# Side-chain replacements in a nanobody directed at a cupin domain

The target is an (S)-ureidoglycine aminohydrolase cupin domain-containing protein from Pseudomonadota, and the sequence used may represent a single domain of it. The binder is a nanobody (VHH) of 121 residues.

Target sequence: MTIQKFADVTTAELPSLDLPGIDALMKDFATQGTSGAPITFGMFRMSSGEPLAYDYEFDEYKLVLEGEIDVKDESGTTTTFTTGDVIQFAKGDKVVFSSASTGLAFYVAQR

Starting nanobody: QVQLQESGGGLVQAGGSLRLSCAASRSNFGGFRFNWYRQPPGMQRELVATIGAFGRTDYADSVKGRFTISRDRARNTVYLQMNSLKPEDTGVYYCNAYPNLYAVDEREDYWGQGTQVTVSS

This is the structural model for those sequences.
């Protein structure tokens, strides 16, 4: 059994990260692989509010499906990603997420 | 005054097992990475095991296959199961909570006071 469907992930209800002042929703939908090479996919929504900082412990790609997500790197440079854009994150990256409105992204991470 | 409280240390014979606990006193540690460090006698503190906000675990080479870090979110507690203990595992074990997911102005980590583990030959 090798093919599995995960239906309607782009419209699924996402739980809050429950961090004060930060409007961020996220859900991991599935993890496959063993402890040596796991891969997880999920959905992330960043909305306006306080920015969300994150210290990456793994490699990840995010694909923005709607809206806009801003990412500030350690140099202080902020880049805006919109529908169709892919964001590459590497283990060790320290980033700050924000949005002037709201942005939804699919992600795949090595975790 | 968020604090981390380690417990479960003690004296054990080589080959034995111990389970360390790190109880967190506040419920908003969900976005935190937790680490176990140890300080052997007369040596610097070294990282032993890590569990991230999303459950990723990593281990020092010296403990791989013998130690397991785990997290019980309902009890706000992180565990370190230590099996097949060796005299070189002796030291003070510290729990550390580091924010993985955080507000920009909350970049502070927290340390427990440590629990002694002594492995006799």
């Amino acid at each position: 059994m090798t093919i599995q469907k995960f239906a309607d992930v782009t419209t699924a209800e996402l739980p809050s990260l429950d961090l004060p002042g930060i409007d961020a929703l996220m859900k991991d939908f599935a993890t496959q692989g063993t402890s040596g090479a796991p891969i997880t996919f999920g959905m992330f929504r960043m909305s306006s509010g306080e920015p969300l900082a994150y210290d990456y412990e793994f490699d990840e790609y995010k694909l923005v499906l709607e809206g806009e997500i801003d990412v500030k790197d350690e140099s202080g440079t902020t880049t805006t990603f919109t529908t169709g854009d892919v964001i590459q994150f590497a283990k060790g990256d320290k980033v700050v997420f924000s949005s002037a409105s709201t942005g939804l992204a699919f992600y795949v991470a090595q975790r | 005054q968020v604090q981390l409280q380690e417990s479960g240390g003690g004296l054990v014979q080589a080959g034995g097992s111990l389970r360390l606990s790190c109880a967190a006193s506040r419920s908003n540690f969900g976005g935190f990475r937790f680490n176990w460090y140890r300080q052997p006698p007369g040596m610097q503190r070294e990282l032993v095991a890590t569990i991230g906000a999303f459950g990723r675990t990593d281990y020092a080479d010296s403990v791989k296959g013998r130690f397991t870090i785990s997290r019980d979110r309902a009890r706000n507690t992180v565990y370190l199961q230590m099996n097949s203990l060796k005299p070189e595992d002796t030291g003070v074990y510290y729990c550390n909570a580091y924010p993985n997911l955080y507000a920009v102005d909350e970049r502070e980590d927290y340390w427990g006071q440590g629990t002694q583990v002594t492995v006799s030959s």

The site comprises target strand residues M26, D28, L52, A53, Y54, D55, K94 and V96, together with loop residues L17, D18, L19, I22, P51, E57, F58 and R111. Numbering runs sequentially along each chain and follows no antibody scheme.

All structures and binding effects described here are computed, and however plausible, none has been measured. Each design makes one replacement in the incumbent, the best nanobody up to that point. The first incumbent is the starting sequence, which has no reliable modelled position on the target.

## The CDR3 and CDR2 loops

The first design, N100M, exchanges a polar CDR3 amide, with no assignable contacts, for a flexible hydrophobic side chain. Set against the incumbent, the variant is predicted to be an equivalent binder. Its placement remains uncertain, and the replacement is not kept.

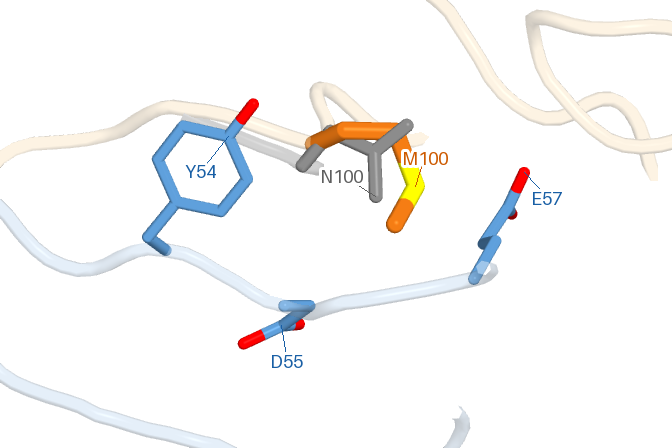
N100M near target Y54, D55 and E57, with the old side chain in gray, the new one in orange and target residues in blue. Only one of the repeated predictions is pictured each time, with dashes for its possible hydrogen bonds; the text goes by what most predictions agree on, which may be fewer bonds.

Y102F removes the hydroxyl from a CDR3 tyrosine that likewise has no defined partner. Next to the incumbent, the variant is expected to bind about equally well. Neither aromatic residue yields a settled complex, and tyrosine stays.

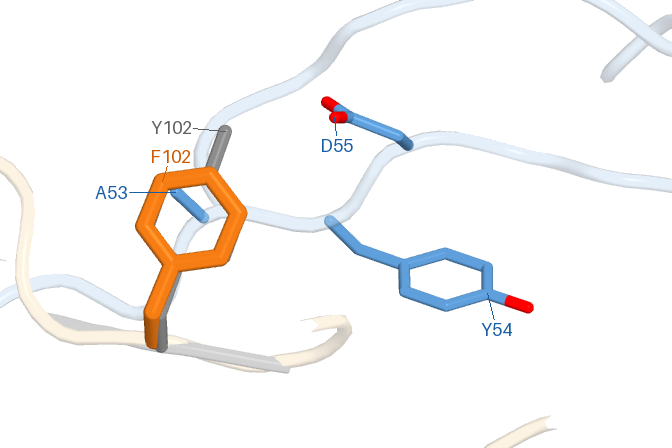
Y102F near target A53, Y54 and D55.

L101G deletes the side chain of the intervening leucine, whose contacts are also unknown. The prediction is a setback, and leucine is retained. There is still no dependable structure to explain this, although glycine generally offers less surface to bury and makes a loop more costly to order.

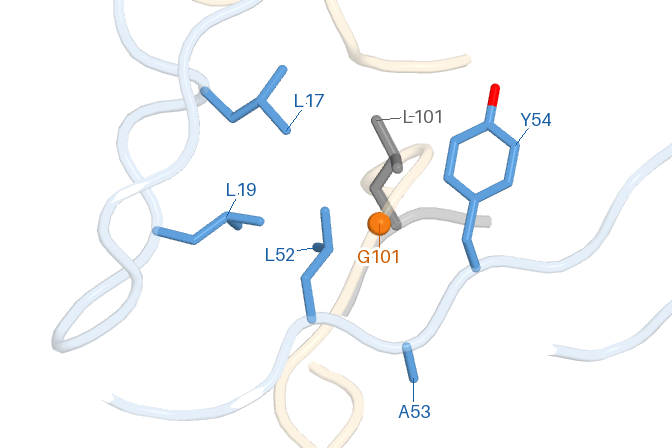
L101G with target L17, L19, L52, A53 and Y54.

Further along CDR3, R107F puts an aromatic ring in place of an arginine with no established contacts. The variant is computed to be a weaker binder than the incumbent and is dropped. Its position is unresolved, so a cost from losing the positive charge is only a conjecture.

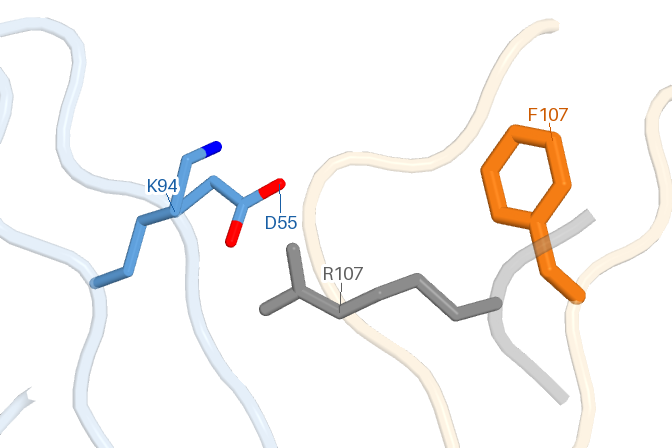
R107F near target D55 and K94.

In CDR2, R56D reverses the charge of another arginine whose partners cannot be assigned. The variant is predicted to bind about as well as the incumbent. The complex remains ill defined, and R56 stays.

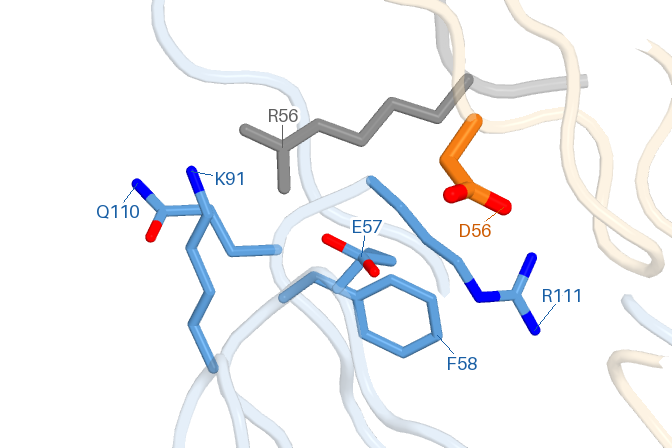
R56D with target E57, F58, K91, Q110 and R111.

R107K shortens the still unplaced CDR3 arginine while preserving its charge. In the prediction this is a wash, and the starting sequence remains the incumbent. No contacts can be read, but tolerance of lysine and not phenylalanine would fit a preference for a charged or polar residue here.

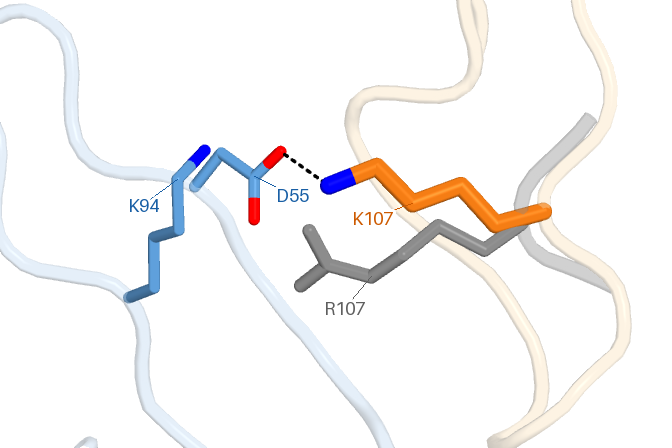
R107K near target D55 and K94.

## Position 102 of CDR3

Y102R replaces the tyrosine, which has no defined contacts, with a long cationic side chain. Set against the incumbent, the variant is predicted to be a far stronger binder and takes its place. The nanobody now adopts a credible position. R102 forms a main-chain hydrogen bond with target A53, rests against that residue and makes a salt bridge with target D55. Because tyrosine and phenylalanine could supply the same main-chain groups, the charge pair is probably what fixes the loop along the target strand.

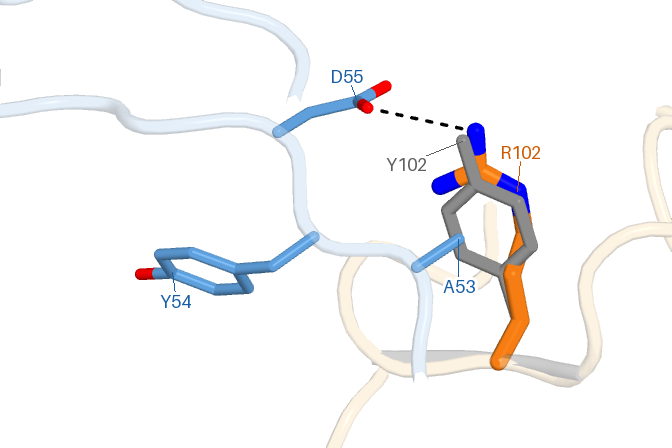
Y102R beside target A53, Y54 and D55.

R102M substitutes an uncharged chain of similar shape for the arginine that engages target A53 and D55. Next to the incumbent, the variant is expected to bind far worse, and it is discarded. Methionine keeps the hydrogen bond and packing at target A53 but cannot make the salt bridge. Binder R107 pairs with target D55 instead, and binder R56 gains a hydrogen bond to the backbone of target E57. These evidently do not compensate, suggesting that the charge is most useful at position 102 itself.

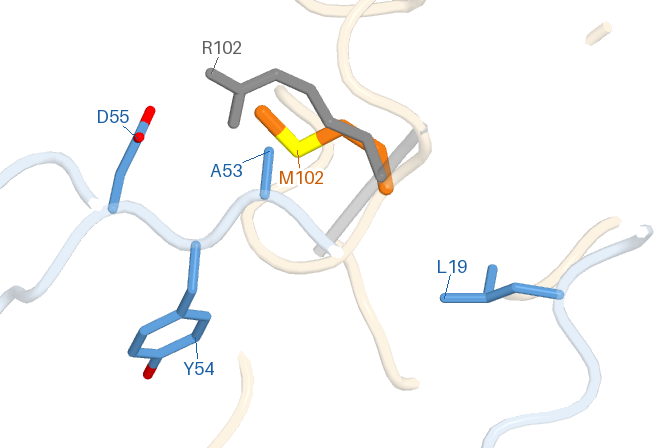
R102M with target L19, A53, Y54 and D55.

## CDR2 and the surface around target F58

F54V shrinks a CDR2 residue whose ring lies against target M26, Y54, F58 and R111. For predicted binding it is a setback, and phenylalanine stays. Valine still meets target M26, F58 and R111 but no longer reaches Y54. Binder R56 comes to rest on target F58, while binder N100 loses its main-chain hydrogen bond with target D55. The smaller side chain probably fills this largely hydrophobic patch less completely.

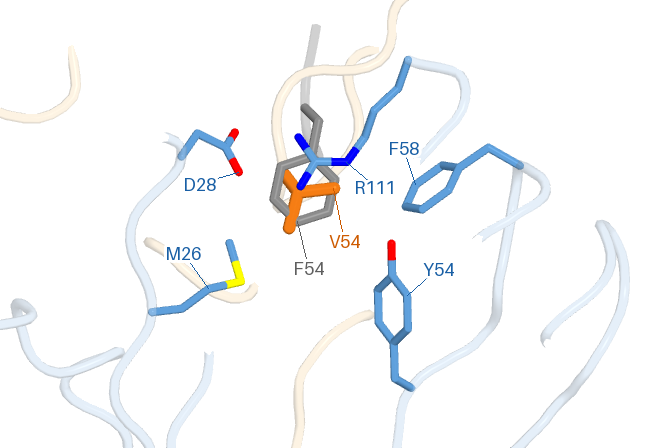
F54V among target M26, D28, Y54, F58 and R111.

R56I places a branched hydrocarbon where arginine only grazes target Q110 and R111. The variant is modelled as an equivalent binder and is not adopted. Isoleucine settles against target E57, F58 and R111, but the main-chain bond between binder N100 and target D55 is again lost. The gain and the loss may cancel, or this position may simply matter little.

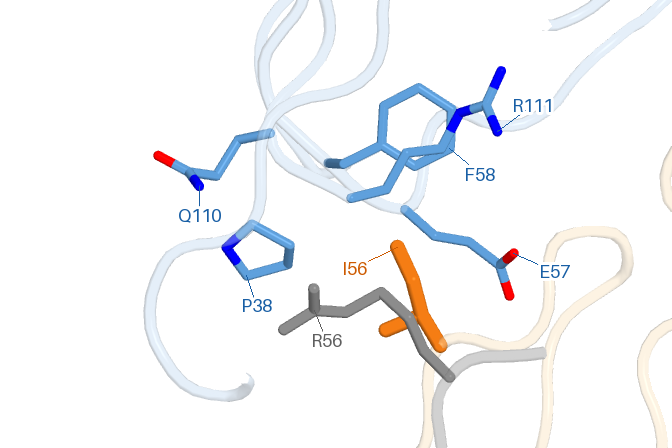
R56I with target P38, E57, F58, Q110 and R111.

## The interface along target residues 52 to 57

L101Y introduces a larger, aromatic side chain where leucine contacts target L52 and Y54. The variant is predicted to bind better than the incumbent and is carried forward. Tyrosine keeps the contact with target Y54 and exchanges L52 for the target loop residues L17 and L19. Binder N100 now leans on target E57 and gives up a hydrogen bond to the backbone of target D55. The ring plausibly bridges the hydrophobic surface between strand and loop, which also agrees with the earlier penalty for glycine.

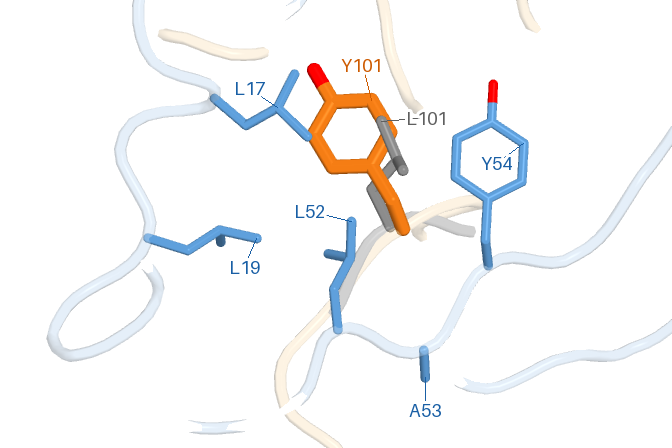
L101Y among target L17, L19, L52, A53 and Y54.

G52A adds a methyl group to a CDR2 glycine in marginal contact with target E57. The computed effect is a wash, so glycine remains. Alanine is just as peripheral to target E57, and a new hydrogen bond from binder N28 to the backbone of target L17 brings no evident benefit.

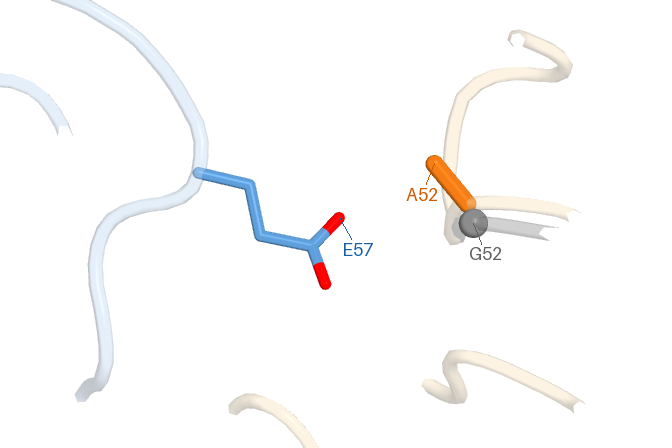
G52A beside target E57.

R102I puts a β-branched hydrophobic residue in place of the arginine that bonds to the target A53 backbone and pairs with target D55. Set against the incumbent, the variant is predicted to be a far weaker binder and is rejected. The nanobody can no longer be placed reliably, even with Y101 present. As with methionine, the missing charge is the likely cause, and branching near the backbone may further disturb the loop.

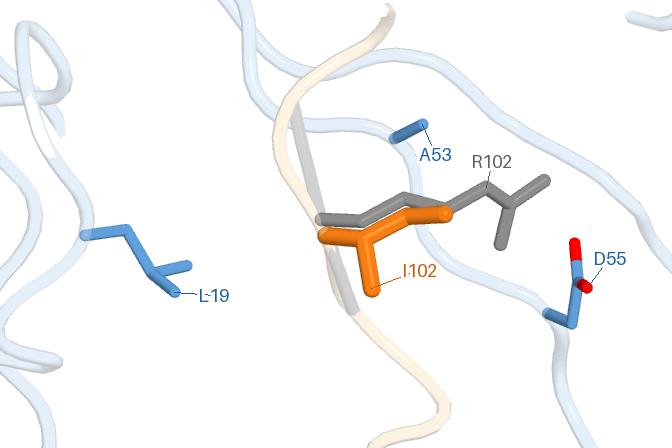
R102I with target L19, A53 and D55.

## CDR1 and the base of CDR3

R33Y replaces a CDR1 arginine that forms a salt bridge with target E57. Next to the incumbent, the variant is expected to bind worse, and arginine is kept. Tyrosine only brushes the glutamate. A neutral ring appears to be a poor substitute for a positive charge opposite this carboxylate.

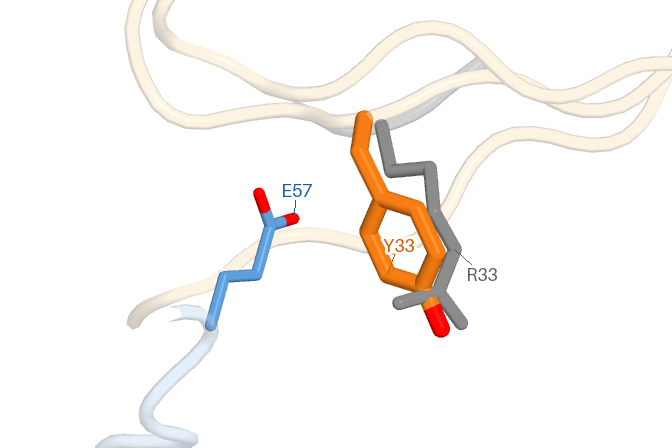
R33Y beside target E57.

Y98N shortens a CDR3 residue that both hydrogen-bonds to target D55 and lies against it. The prediction is a major setback, and the design is set aside. Asparagine makes no persistent contact with the target. Although its amide can form hydrogen bonds, it probably lacks the reach and the broad face that let tyrosine engage the aspartate.

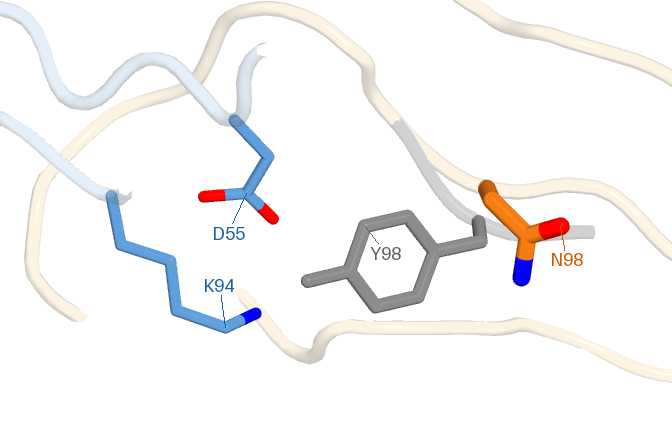
Y98N near target D55 and K94.

S27T adds a methyl group to a CDR1 serine that makes only glancing contact with target D18. The variant is computed to be an equivalent binder, and serine stays. Threonine is no more engaged, as might be expected at the rim of the site. The bond from binder N28 to the target L17 backbone reappears, again without a discernible advantage.

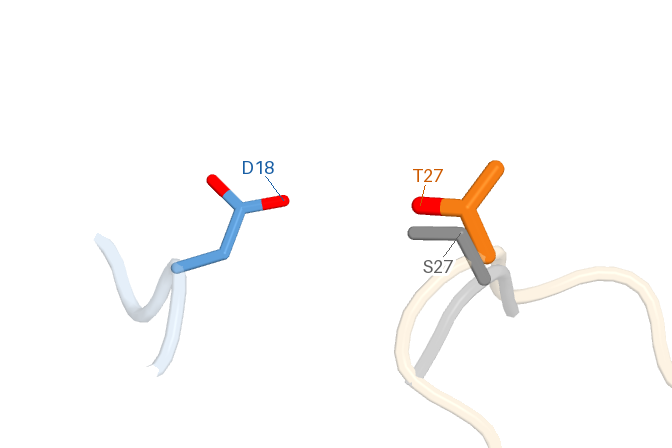
S27T beside target D18.

## The middle of CDR3

N100V introduces a small hydrophobic residue where asparagine makes a main-chain hydrogen bond with target D55 and both hydrogen-bonds to and lies against target E57. The variant is predicted to bind better and becomes the incumbent. Valine keeps the main-chain bond and the packing but forfeits the hydrogen bond to target E57, while binder F54 picks up contact with target M26. The contacts alone do not clearly explain the gain. One possibility is that β-branching favors an extended backbone suited to pairing with the target strand. Methionine lacks that branching, although it was tested only before the nanobody had a defined position.

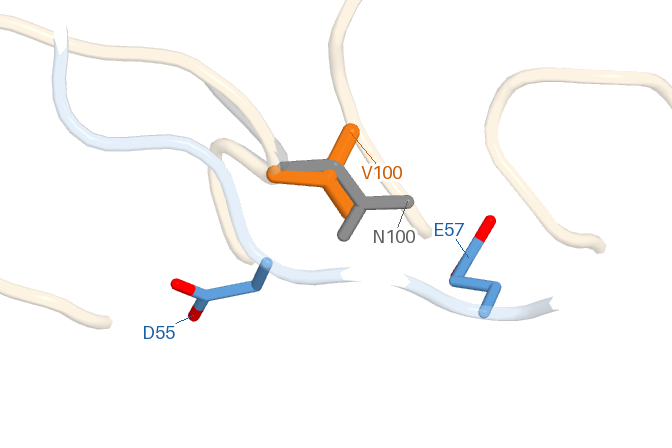
N100V beside target D55 and E57.

A103Q lengthens an alanine that sits just within reach of target I22, P51 and A53. For predicted binding it is a wash, and it is not retained. Glutamine hydrogen-bonds to the backbone of target P20 and rests on target I22. The cost of ordering and desolvating a flexible polar side chain may offset these contacts.

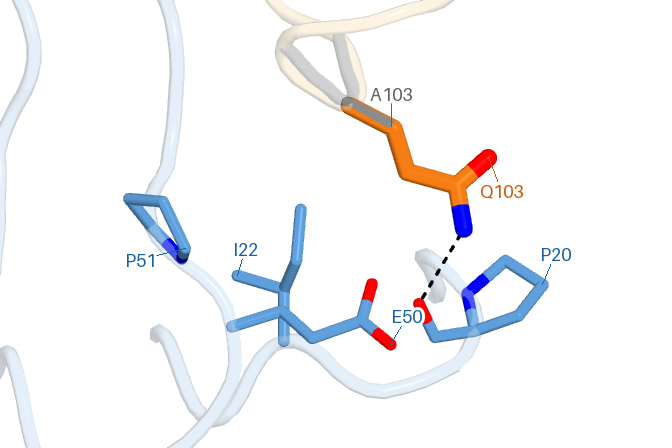
A103Q with target P20, I22, E50 and P51.

## The assembled interface

The best design overall carries N100V, L101Y and Y102R, all in CDR3. It is predicted to bind far better than the starting nanobody, and its modelled interface is of moderate confidence.

Final nanobody: QVQLQESGGGLVQAGGSLRLSCAASRSNFGGFRFNWYRQPPGMQRELVATIGAFGRTDYADSVKGRFTISRDRARNTVYLQMNSLKPEDTGVYYCNAYPVYRAVDEREDYWGQGTQVTVSS

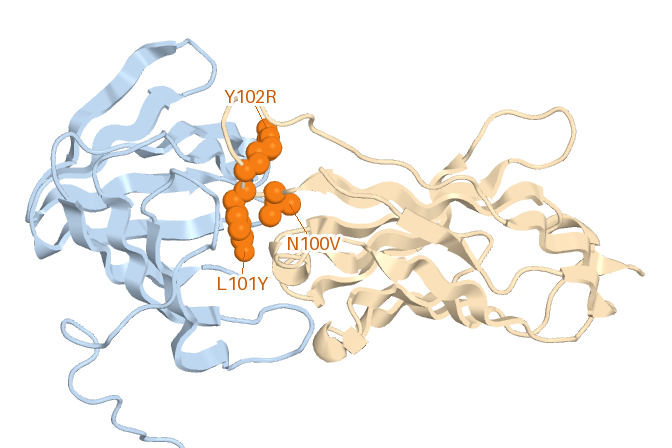
The whole final complex, with the target in pale blue, the binder in pale orange and the side chains that differ from the start as orange spheres.

The predictions favor a CDR3 that runs along the target strand, with main-chain hydrogen bonds from binder positions 100 and 102 to target D55 and A53. Around the acidic pair D55 and E57, they favor well-placed positive charges and hydrogen-bond donors. Arginine at binder position 102 pairs with target D55, and the long tyrosine at 98 hydrogen-bonds to target D55 and K94. Arginine at 33 pairs with target E57, which also hydrogen-bonds to the backbone of binder A53.

On the flanking hydrophobic surfaces, the predictions favor aromatic bulk: tyrosine at binder position 101 against target L17, L19 and Y54, and phenylalanine at 54 against target M26, F58 and R111. Valine is preferred to asparagine at 100. Binder V104 adds contact with target P51 and V96, and binder E108 lies close to the like charge of target D55, but neither position was varied.

The replacements tried at binder positions 27, 52, 56 and 103 leave predicted binding about the same, even where they add contacts. The changes to avoid, on this evidence, are loss of the positive charge at 102, 33 and possibly 107, and smaller side chains at 98, 54 or 101, with the largest predicted penalties at 102 and 98.